PapB is a regulatory protein of the pap pilus operon in Enterobacteriaceae. The site considered here combines a largely hydrophobic helical surface, an adjoining loop with exposed backbone groups, and a stretch near the C-terminus.

Target sequence: MKSSVGQEMSFLLNIRENVLLPGSMSEMHFFLLIGISSIHSDRVILAMKDYLVGGHSRKEVCEKYQMNNGYFSTTLGRLIRLNALAARLAPYYTDESSAFTE

The starting design is a helical minibinder of 92 residues: SEEENMTEEEILKEMGRRLKKLRKKMKKGGLDSPKALAEATRVLEILMLIGYDLTGSLDEASKVVEKKAKHFVKVWKLLKKDRKENGEEEEQ

Predicted complex (target, then binder):
Amino acid sequence: MKSSVGQEMSFLLNIRENVLLPGSMSEMHFFLLIGISSIHSDRVILAMKDYLVGGHSRKEVCEKYQMNNGYFSTTLGRLIRLNALAARLAPYYTDESSAFTE
Amino acid sequence: SEEENMTEEEILKEMGRRLKKLRKKMKKGGLDSPKALAEATRVLEILMLIGYDLTGSLDEASKVVEKKAKHFVKVWKLLKKDRKENGEEEEQ
Repeated sequence: MKSSVGQEMSFLLNIRENVLLPGSMSEMHFFLLIGISSIHSDRVILAMKDYLVGGHSRKEVCEKYQMNNGYFSTTLGRLIRLNALAARLAPYYTDESSAFTE
Repeated sequence: SEEENMTEEEILKEMGRRLKKLRKKMKKGGLDSPKALAEATRVLEILMLIGYDLTGSLDEASKVVEKKAKHFVKVWKLLKKDRKENGEEEEQ
């Protein structure tokens, strides 16, 4: 019980830290996240880059890329969820040696 | 089939060979940052392992990984074009 509470708090803090604020993501992190995603539209990809990497506001991005607010929110939610799932697996792949040497 | 007759070591060697070939294709296709190429390749390595574990088929896993390799190249080229149009340039 006590160890499971401590692990749940660590997990929740990781999710909270993955609340993707404008300008909070490095370009390499963004590249890898989009690369594994199913987001294929150039317009949507650039919109998410301007928001997550460039730090532009949601309003600026939606106006520039002609995205309605609901579509922006849905797309961002997909990236938040994907990022959180990747973060849950990351401790099991922290050794940067080749996976093929295991 | 040939996969059914392979040892675990032989399967891992063949995975490495296919990933090395994909890495070269990505670089030739425009993924020309050494850091980005290395990071994308590492992700594809993990996906290949997972895909093989899920399907029992190196060929099926390779199909998925190859599609993602093409996606990484497309995204990299898009981001590179966007930096050039905005007068930004970053080398890694």

All structures and changes in binding described here are computed, and none has been measured. Each design is built from, and compared with, the best so far, called the current lead.

## Design 1: Leu49Lys

The call for Leu49Lys is that predicted binding goes up. Leu49, in binder helix 2, rests against target Phe100, whereas lysine only grazes target Tyr93. Binder Met15 and Leu19 also leave Phe100, and binder Glu45 loses its hydrogen bond to target Ser98. These losses do not explain the gain, but the swap is carried forward.

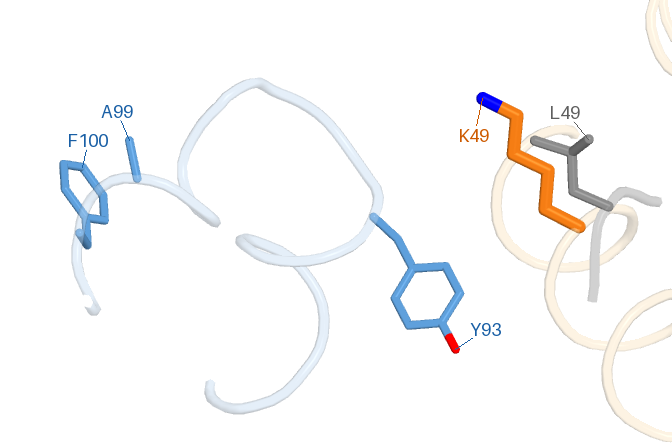
Leu49Lys, with the old side chain gray, the new one orange, and target Tyr93, Ala99 and Phe100 blue. These views use one predicted model apiece and draw its polar contacts as dashes; the text follows the consensus of the predictions, so the two can differ.

## Design 2: Ala36Leu/Ala40Leu

With Ala36Leu/Ala40Leu, the binder is predicted to bind far less tightly. Both helix 2 leucines meet target Phe31, but binder Lys35, Glu39 and His71 lose their packing against target Met28, Leu32 and Ile34, respectively. The added bulk may prop apart surfaces that the alanines let close. Both alanines stay.

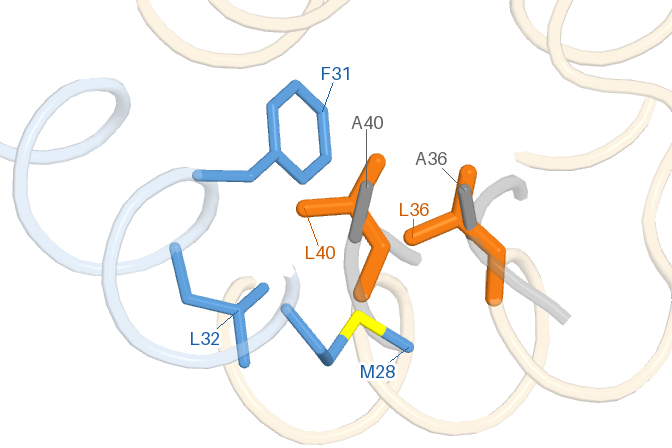
Ala36Leu/Ala40Leu beside target Met28, Phe31 and Leu32.

## Design 3: Lys49Leu/His71Asn

Lys49Leu/His71Asn strongly disfavors predicted binding. The restored leucine returns to target Phe100. In binder helix 3, His71 lies against target Ile34, Gly35 and His40 and hydrogen-bonds to both His40 and the nearby backbone, while asparagine makes only backbone bonds. Losing the ring probably hurts, though the earlier helpful swap is also undone. The lead stands.

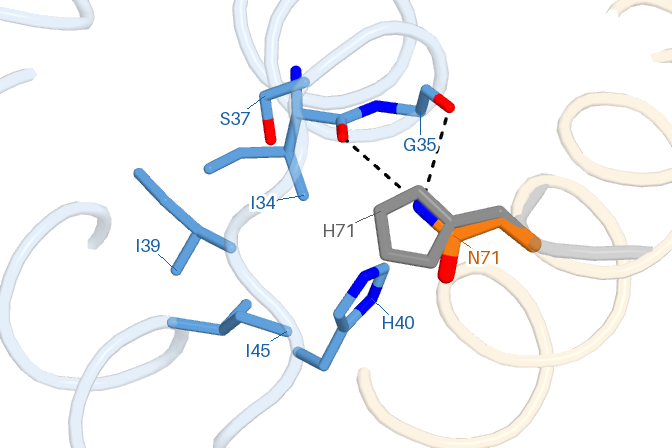
His71Asn with target Ile34, Gly35, Ile39 and His40.

## Design 4: Leu78Asn

For Leu78Asn, the computed result is near parity with the current lead. Leu78, in binder helix 3, nestles against target Asp42, Ile45 and Leu46. The similarly sized asparagine gives up Ile45 but hydrogen-bonds to the Asp42 backbone, which may compensate. Leucine is retained.

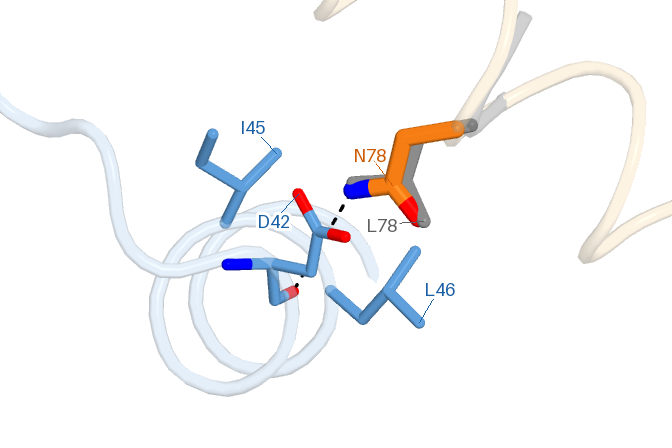
Leu78Asn against target Asp42, Ile45 and Leu46.

## Design 5: Arg42Asn/Asp82Ala

The predicted change in binding for Arg42Asn/Asp82Ala is essentially none. Binder position 42 loses a faint contact with target Thr94. Alanine at binder position 82 removes a salt bridge to target Lys49 and most contact with Leu46, but also removes a like charge near target Asp50. These effects may offset each other. Neither swap is kept.

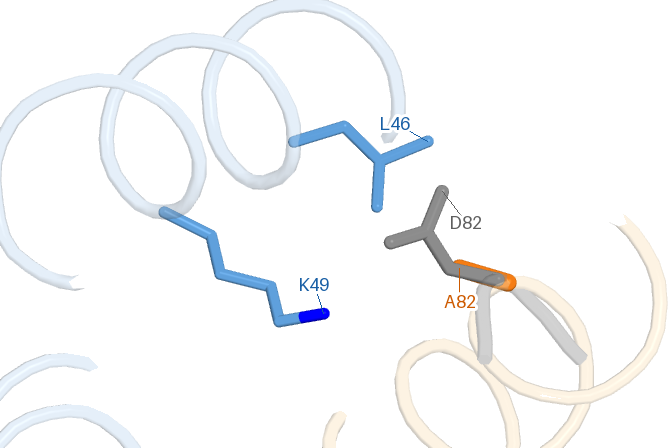
Asp82Ala near target Leu46 and Lys49.

## Design 6: Arg42Lys/Leu78Phe

If Arg42Lys/Leu78Phe is introduced, the predicted verdict is severe impairment. Binder Lys42 finds no stable partner, while Phe78 meets target Asp42, Ile45 and Leu46 just as leucine does. The contacts do not account for so large a loss, although a rigid ring may fit poorly here. The pair is dropped.

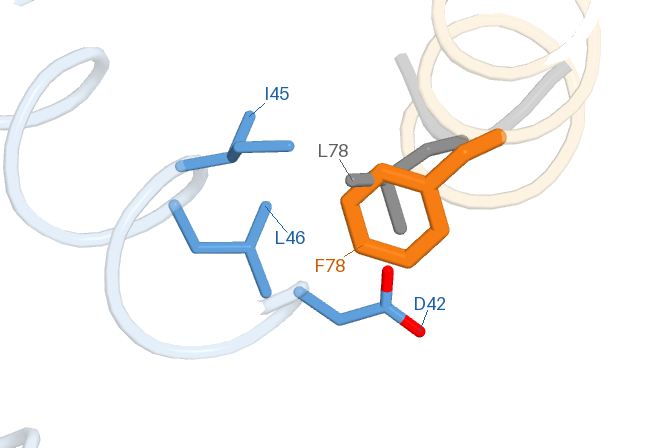
Leu78Phe against target Asp42, Ile45 and Leu46.

## Design 7: Ile46Ser/Leu78Tyr

The call for Ile46Ser/Leu78Tyr is that predicted binding falls sharply. In binder helix 2, the small, polar serine gives up isoleucine's contact with target Tyr93. In helix 3, tyrosine keeps target Asp42 and Ile45 but loses Leu46. Hydrophobic packing suffers in separate places, so either swap could be responsible, and neither is kept.

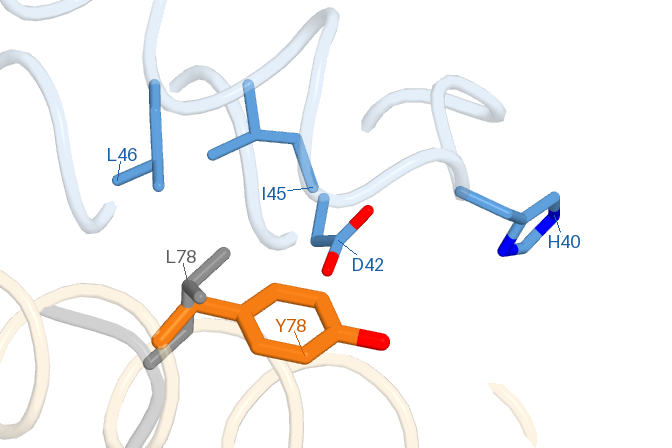
Leu78Tyr among target His40, Asp42, Ile45 and Leu46.

## Design 8: Glu39Gln/Leu78Met

With Glu39Gln/Leu78Met, the binder is expected to bind about as tightly. Binder Gln39 covers target Met28 and Leu32 as glutamate does, suggesting that this contact needs no charge. Flexible methionine preserves leucine's contacts with target Asp42, Ile45 and Leu46. The lead is unchanged.

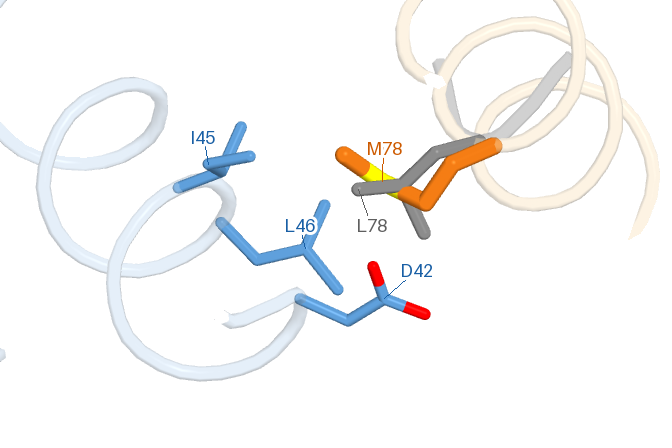
Leu78Met beside target Asp42, Ile45 and Leu46.

## Design 9: Phe72Leu/Leu79Phe

Phe72Leu/Leu79Phe, within binder helix 3, favors predicted binding. Leu72 keeps target Phe31, Leu32 and Gly35 but releases Ile36. Phe79 adds target Glu27 and Phe30 to the existing contacts with Phe31 and Lys49.

Meanwhile, binder Lys49 settles against target Tyr93, and binder Asp53 hydrogen-bonds to that tyrosine. Redistributing bulk may seat the helices better, but neither swap can be credited alone. Both enter the current lead.

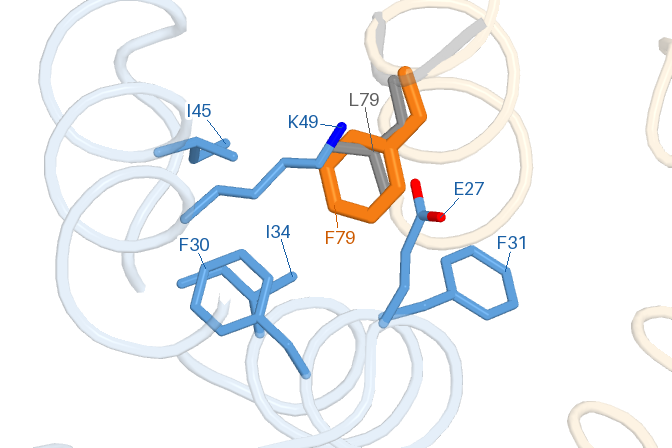
Leu79Phe with target Glu27, Phe30, Phe31 and Lys49.

## Design 10: Lys68Ser

For Lys68Ser, computed binding is about level with the current lead. Lys68, in binder helix 3, leans on target Ile36 and hydrogen-bonds to the backbone of Ile36 and Ser37. The short serine only brushes target Gly35 and Ile36, so those bonds seem to add little, perhaps because water can replace them. Lysine stays.

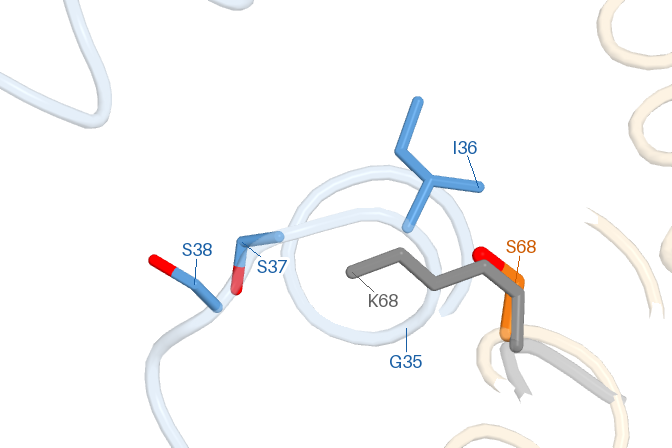
Lys68Ser near target Gly35, Ile36, Ser37 and Ser38.

## Design 11: Lys20Glu/His71Tyr

The predicted change for Lys20Glu/His71Tyr is a large decrease in binding. Binder position 20 loses only glancing contacts with target Phe100 and Glu102. Tyr71 packs broadly along the target loop but lacks histidine's hydrogen bonds to target His40 and the Gly35 backbone. Packing may be a poor substitute for those bonds, although the charge reversal could also contribute. The pair is discarded.

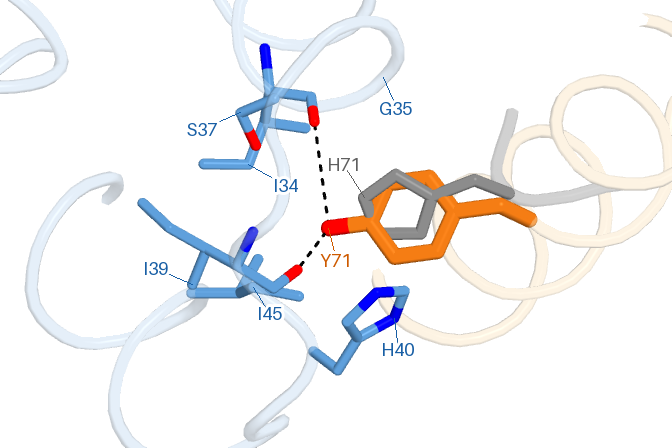
His71Tyr against target Ile34, Gly35, Ile39 and His40.

## Design 12: Gly16Ser

If Gly16Ser is introduced, the predicted verdict is little change. Gly16, in binder helix 1, scarcely reaches target Ala99 and Phe100, and serine makes no lasting contact. There seems little to lose at this edge of the interface, and the lead keeps glycine.

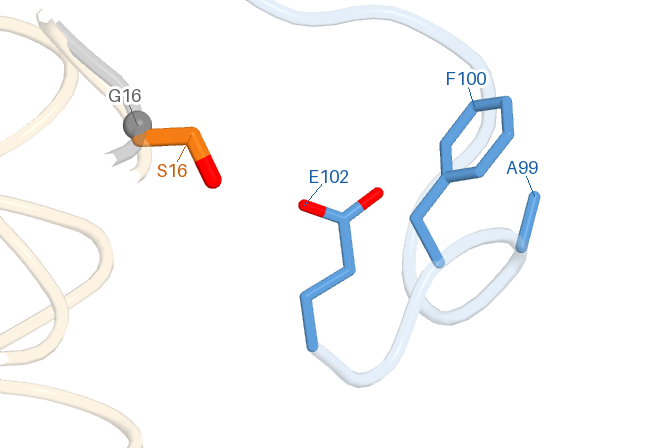
Gly16Ser near target Ala99, Phe100 and Glu102.

## Design 13: Leu78Phe

The call for Leu78Phe is that predicted binding drops steeply. The ring touches target Asp42 and Leu46 but loses Ile45, and binder Asp82 comes away from target Leu46. Here the swap is isolated, so it alone suffices for the loss. A broad, flat ring probably cannot settle where leucine does, and it is not adopted.

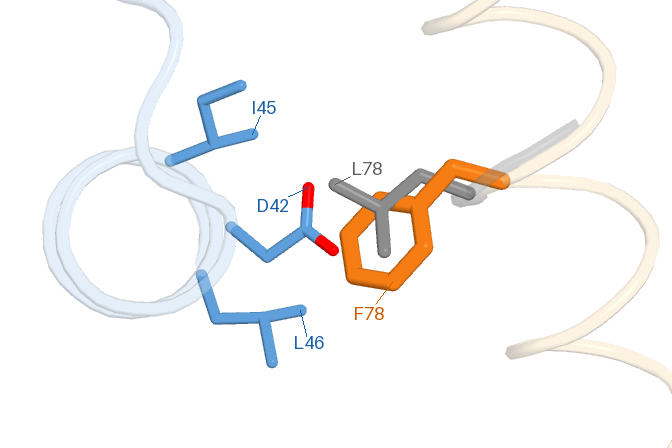
Leu78Phe beside target Asp42, Ile45 and Leu46.

## Design 14: Arg23Lys/Leu78Tyr

With Arg23Lys/Leu78Tyr, the binder is predicted to hold the target much less tightly. Binder position 23 loses a marginal contact with target Phe100, and Tyr78 again misses target Leu46. Nearby, binder Lys74 loses its salt bridge to target Asp42 and its bond to the His40 backbone. The ring plausibly disturbs its neighbors, though it is not tested alone. The lead stands.

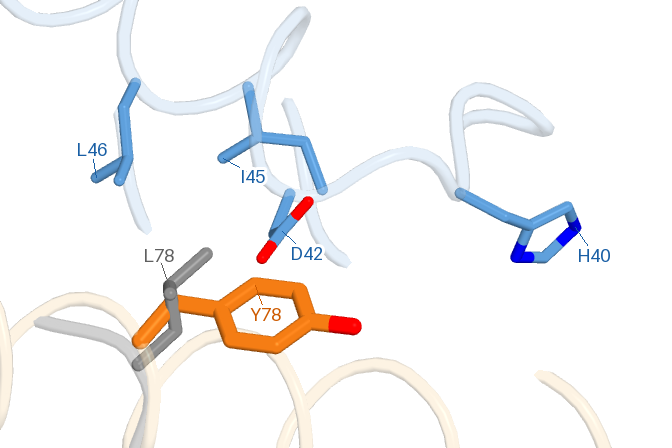
Leu78Tyr with target His40, Asp42, Ile45 and Leu46.

## Design 15: Leu12Phe/Gly16Tyr

Leu12Phe/Gly16Tyr, within binder helix 1, has a roughly neutral influence on predicted binding. Phe12 loses leucine's light touch on target Ala99, while Tyr16 reaches far enough to lie against target Phe100. Extra aromatic contact with the target's tail brings no evident benefit in this pair, which is not kept.

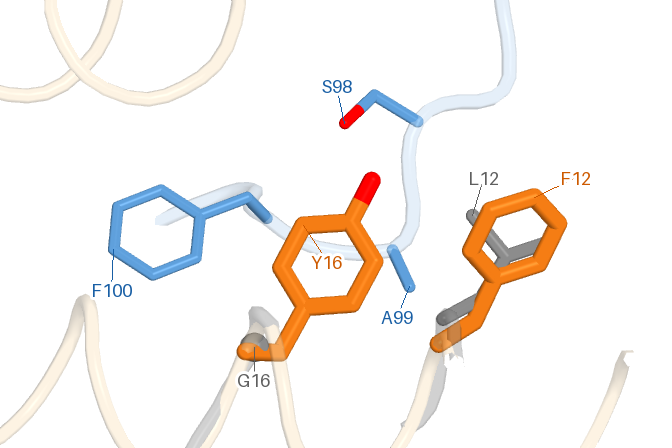
Leu12Phe/Gly16Tyr near target Ser98, Ala99 and Phe100.

## Design 16: Leu78Arg

For Leu78Arg, the computed result is a loss relative to the current lead. Arginine forms a salt bridge with target Asp42 and still meets Leu46, but gives up Ile45. Binder Leu72 also leaves target Leu32. The charge pair apparently does not repay the cost of fitting a long, strongly hydrated side chain here. Leucine stays.

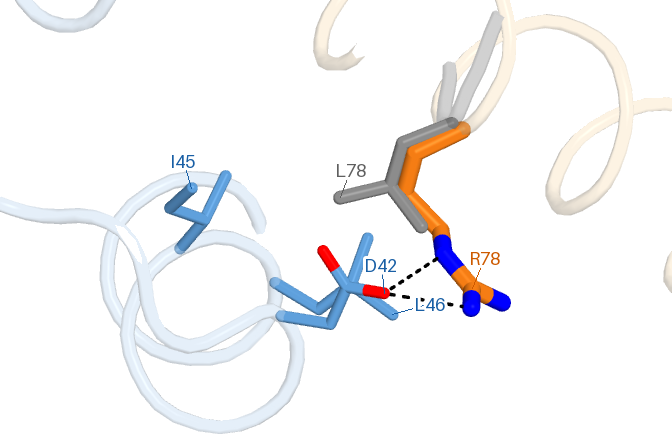
Leu78Arg against target Asp42, Ile45 and Leu46.

## Design 17: Leu12Lys/Phe79Leu

The predicted change for Leu12Lys/Phe79Leu is an increase in binding. Binder position 12 trades a faint contact with target Ala99 for one with Phe100. The restored Leu79 releases target Glu27 but keeps Phe30, Phe31 and Lys49, and binder His71 regains its packing against target Ile34.

A better seated histidine may help, though the swaps cannot be separated. The ring introduced at position 79 in design 9 evidently is not required. This design becomes the current lead.

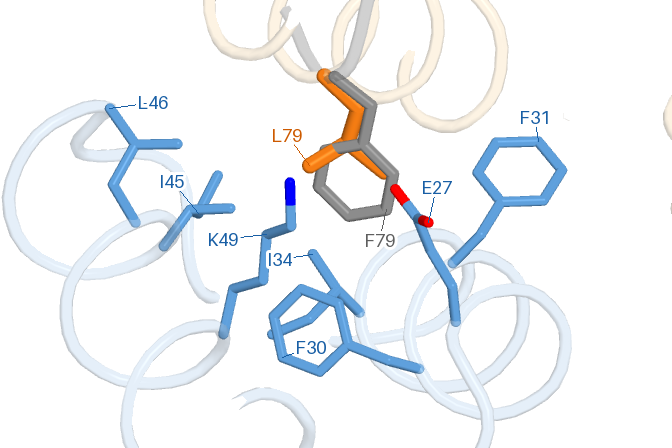
Phe79Leu with target Glu27, Phe30, Phe31 and Lys49.

## Design 18: Ile50Gln/His71Phe

If Ile50Gln/His71Phe is introduced, the predicted verdict is a large impairment. Binder Phe71 still covers target Ile34, Gly35 and His40, but its ring has no nitrogen, and histidine's hydrogen bonds vanish. Binder Gln50 retains little of isoleucine's contact with target Tyr93, which also loses its bond to binder Asp53. Both regions may contribute, and neither swap is kept.

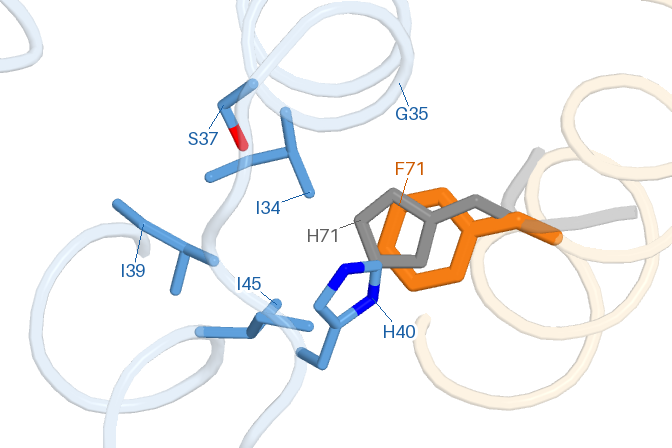
His71Phe beside target Ile34, Gly35, Ser37, Ile39 and His40.

## Design 19: His71Gln/Leu78Tyr

The call for His71Gln/Leu78Tyr is that predicted binding is far lower. Binder Gln71 hydrogen-bonds to target His40 and the backbone of Ile34 and Ser37, but loses the Gly35 and Ile39 bonds and some packing. Binder Tyr78 rests only on target Asp42. Because every design with Tyr78 fares badly, glutamine's own effect is uncertain. The lead is unchanged.

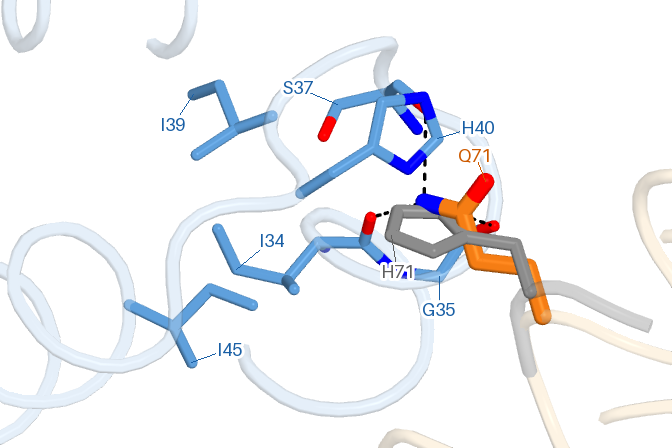
His71Gln with target Ile34, Gly35, Ser37, Ile39 and His40.

## What the target asks of a binder

The best overall is design 17, which differs from the start by Leu12Lys/Leu49Lys/Phe72Leu. Its predicted binding is far better than that of the starting design, and its interface is modelled with confidence.

Final sequence: SEEENMTEEEIKKEMGRRLKKLRKKMKKGGLDSPKALAEATRVLEILMKIGYDLTGSLDEASKVVEKKAKHLVKVWKLLKKDRKENGEEEEQ

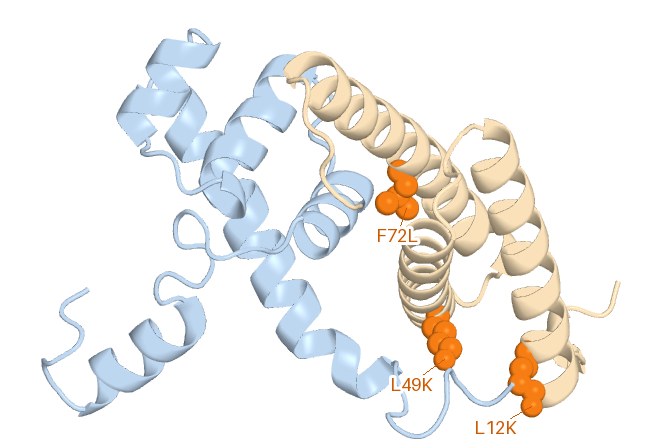
The final complex, with the target pale blue, the binder pale orange, and side chains that differ from the start as orange spheres.

The predictions favor an interface built around binder helix 3. Histidine suits position 71, where it combines packing with hydrogen bonds along the target stretch from Ile34 to His40. Every design replacing it fares much worse, though always alongside another swap. Position 78 favors a modest, nonaromatic side chain against target Asp42, Ile45 and Leu46: leucine serves, and asparagine and methionine appear tolerated. Binder Leu72, Val75, Trp76 and Leu79 supply hydrophobic cover for target Phe31.

On binder helix 2, the predictions favor small residues at positions 36 and 40, taken together, and lysine over leucine at 49. The best design surrounds target Tyr93 with that lysine, the hydrophobic Ile46 and Ile50, and a hydrogen bond from Asp53. The polar contacts of binder Lys68 and Asp82 appear more dispensable.

The binder changes to avoid, according to the predictions, are an aromatic ring or arginine at 78, paired leucines at 36 and 40, and combinations that sacrifice the hydrogen bonding of His71.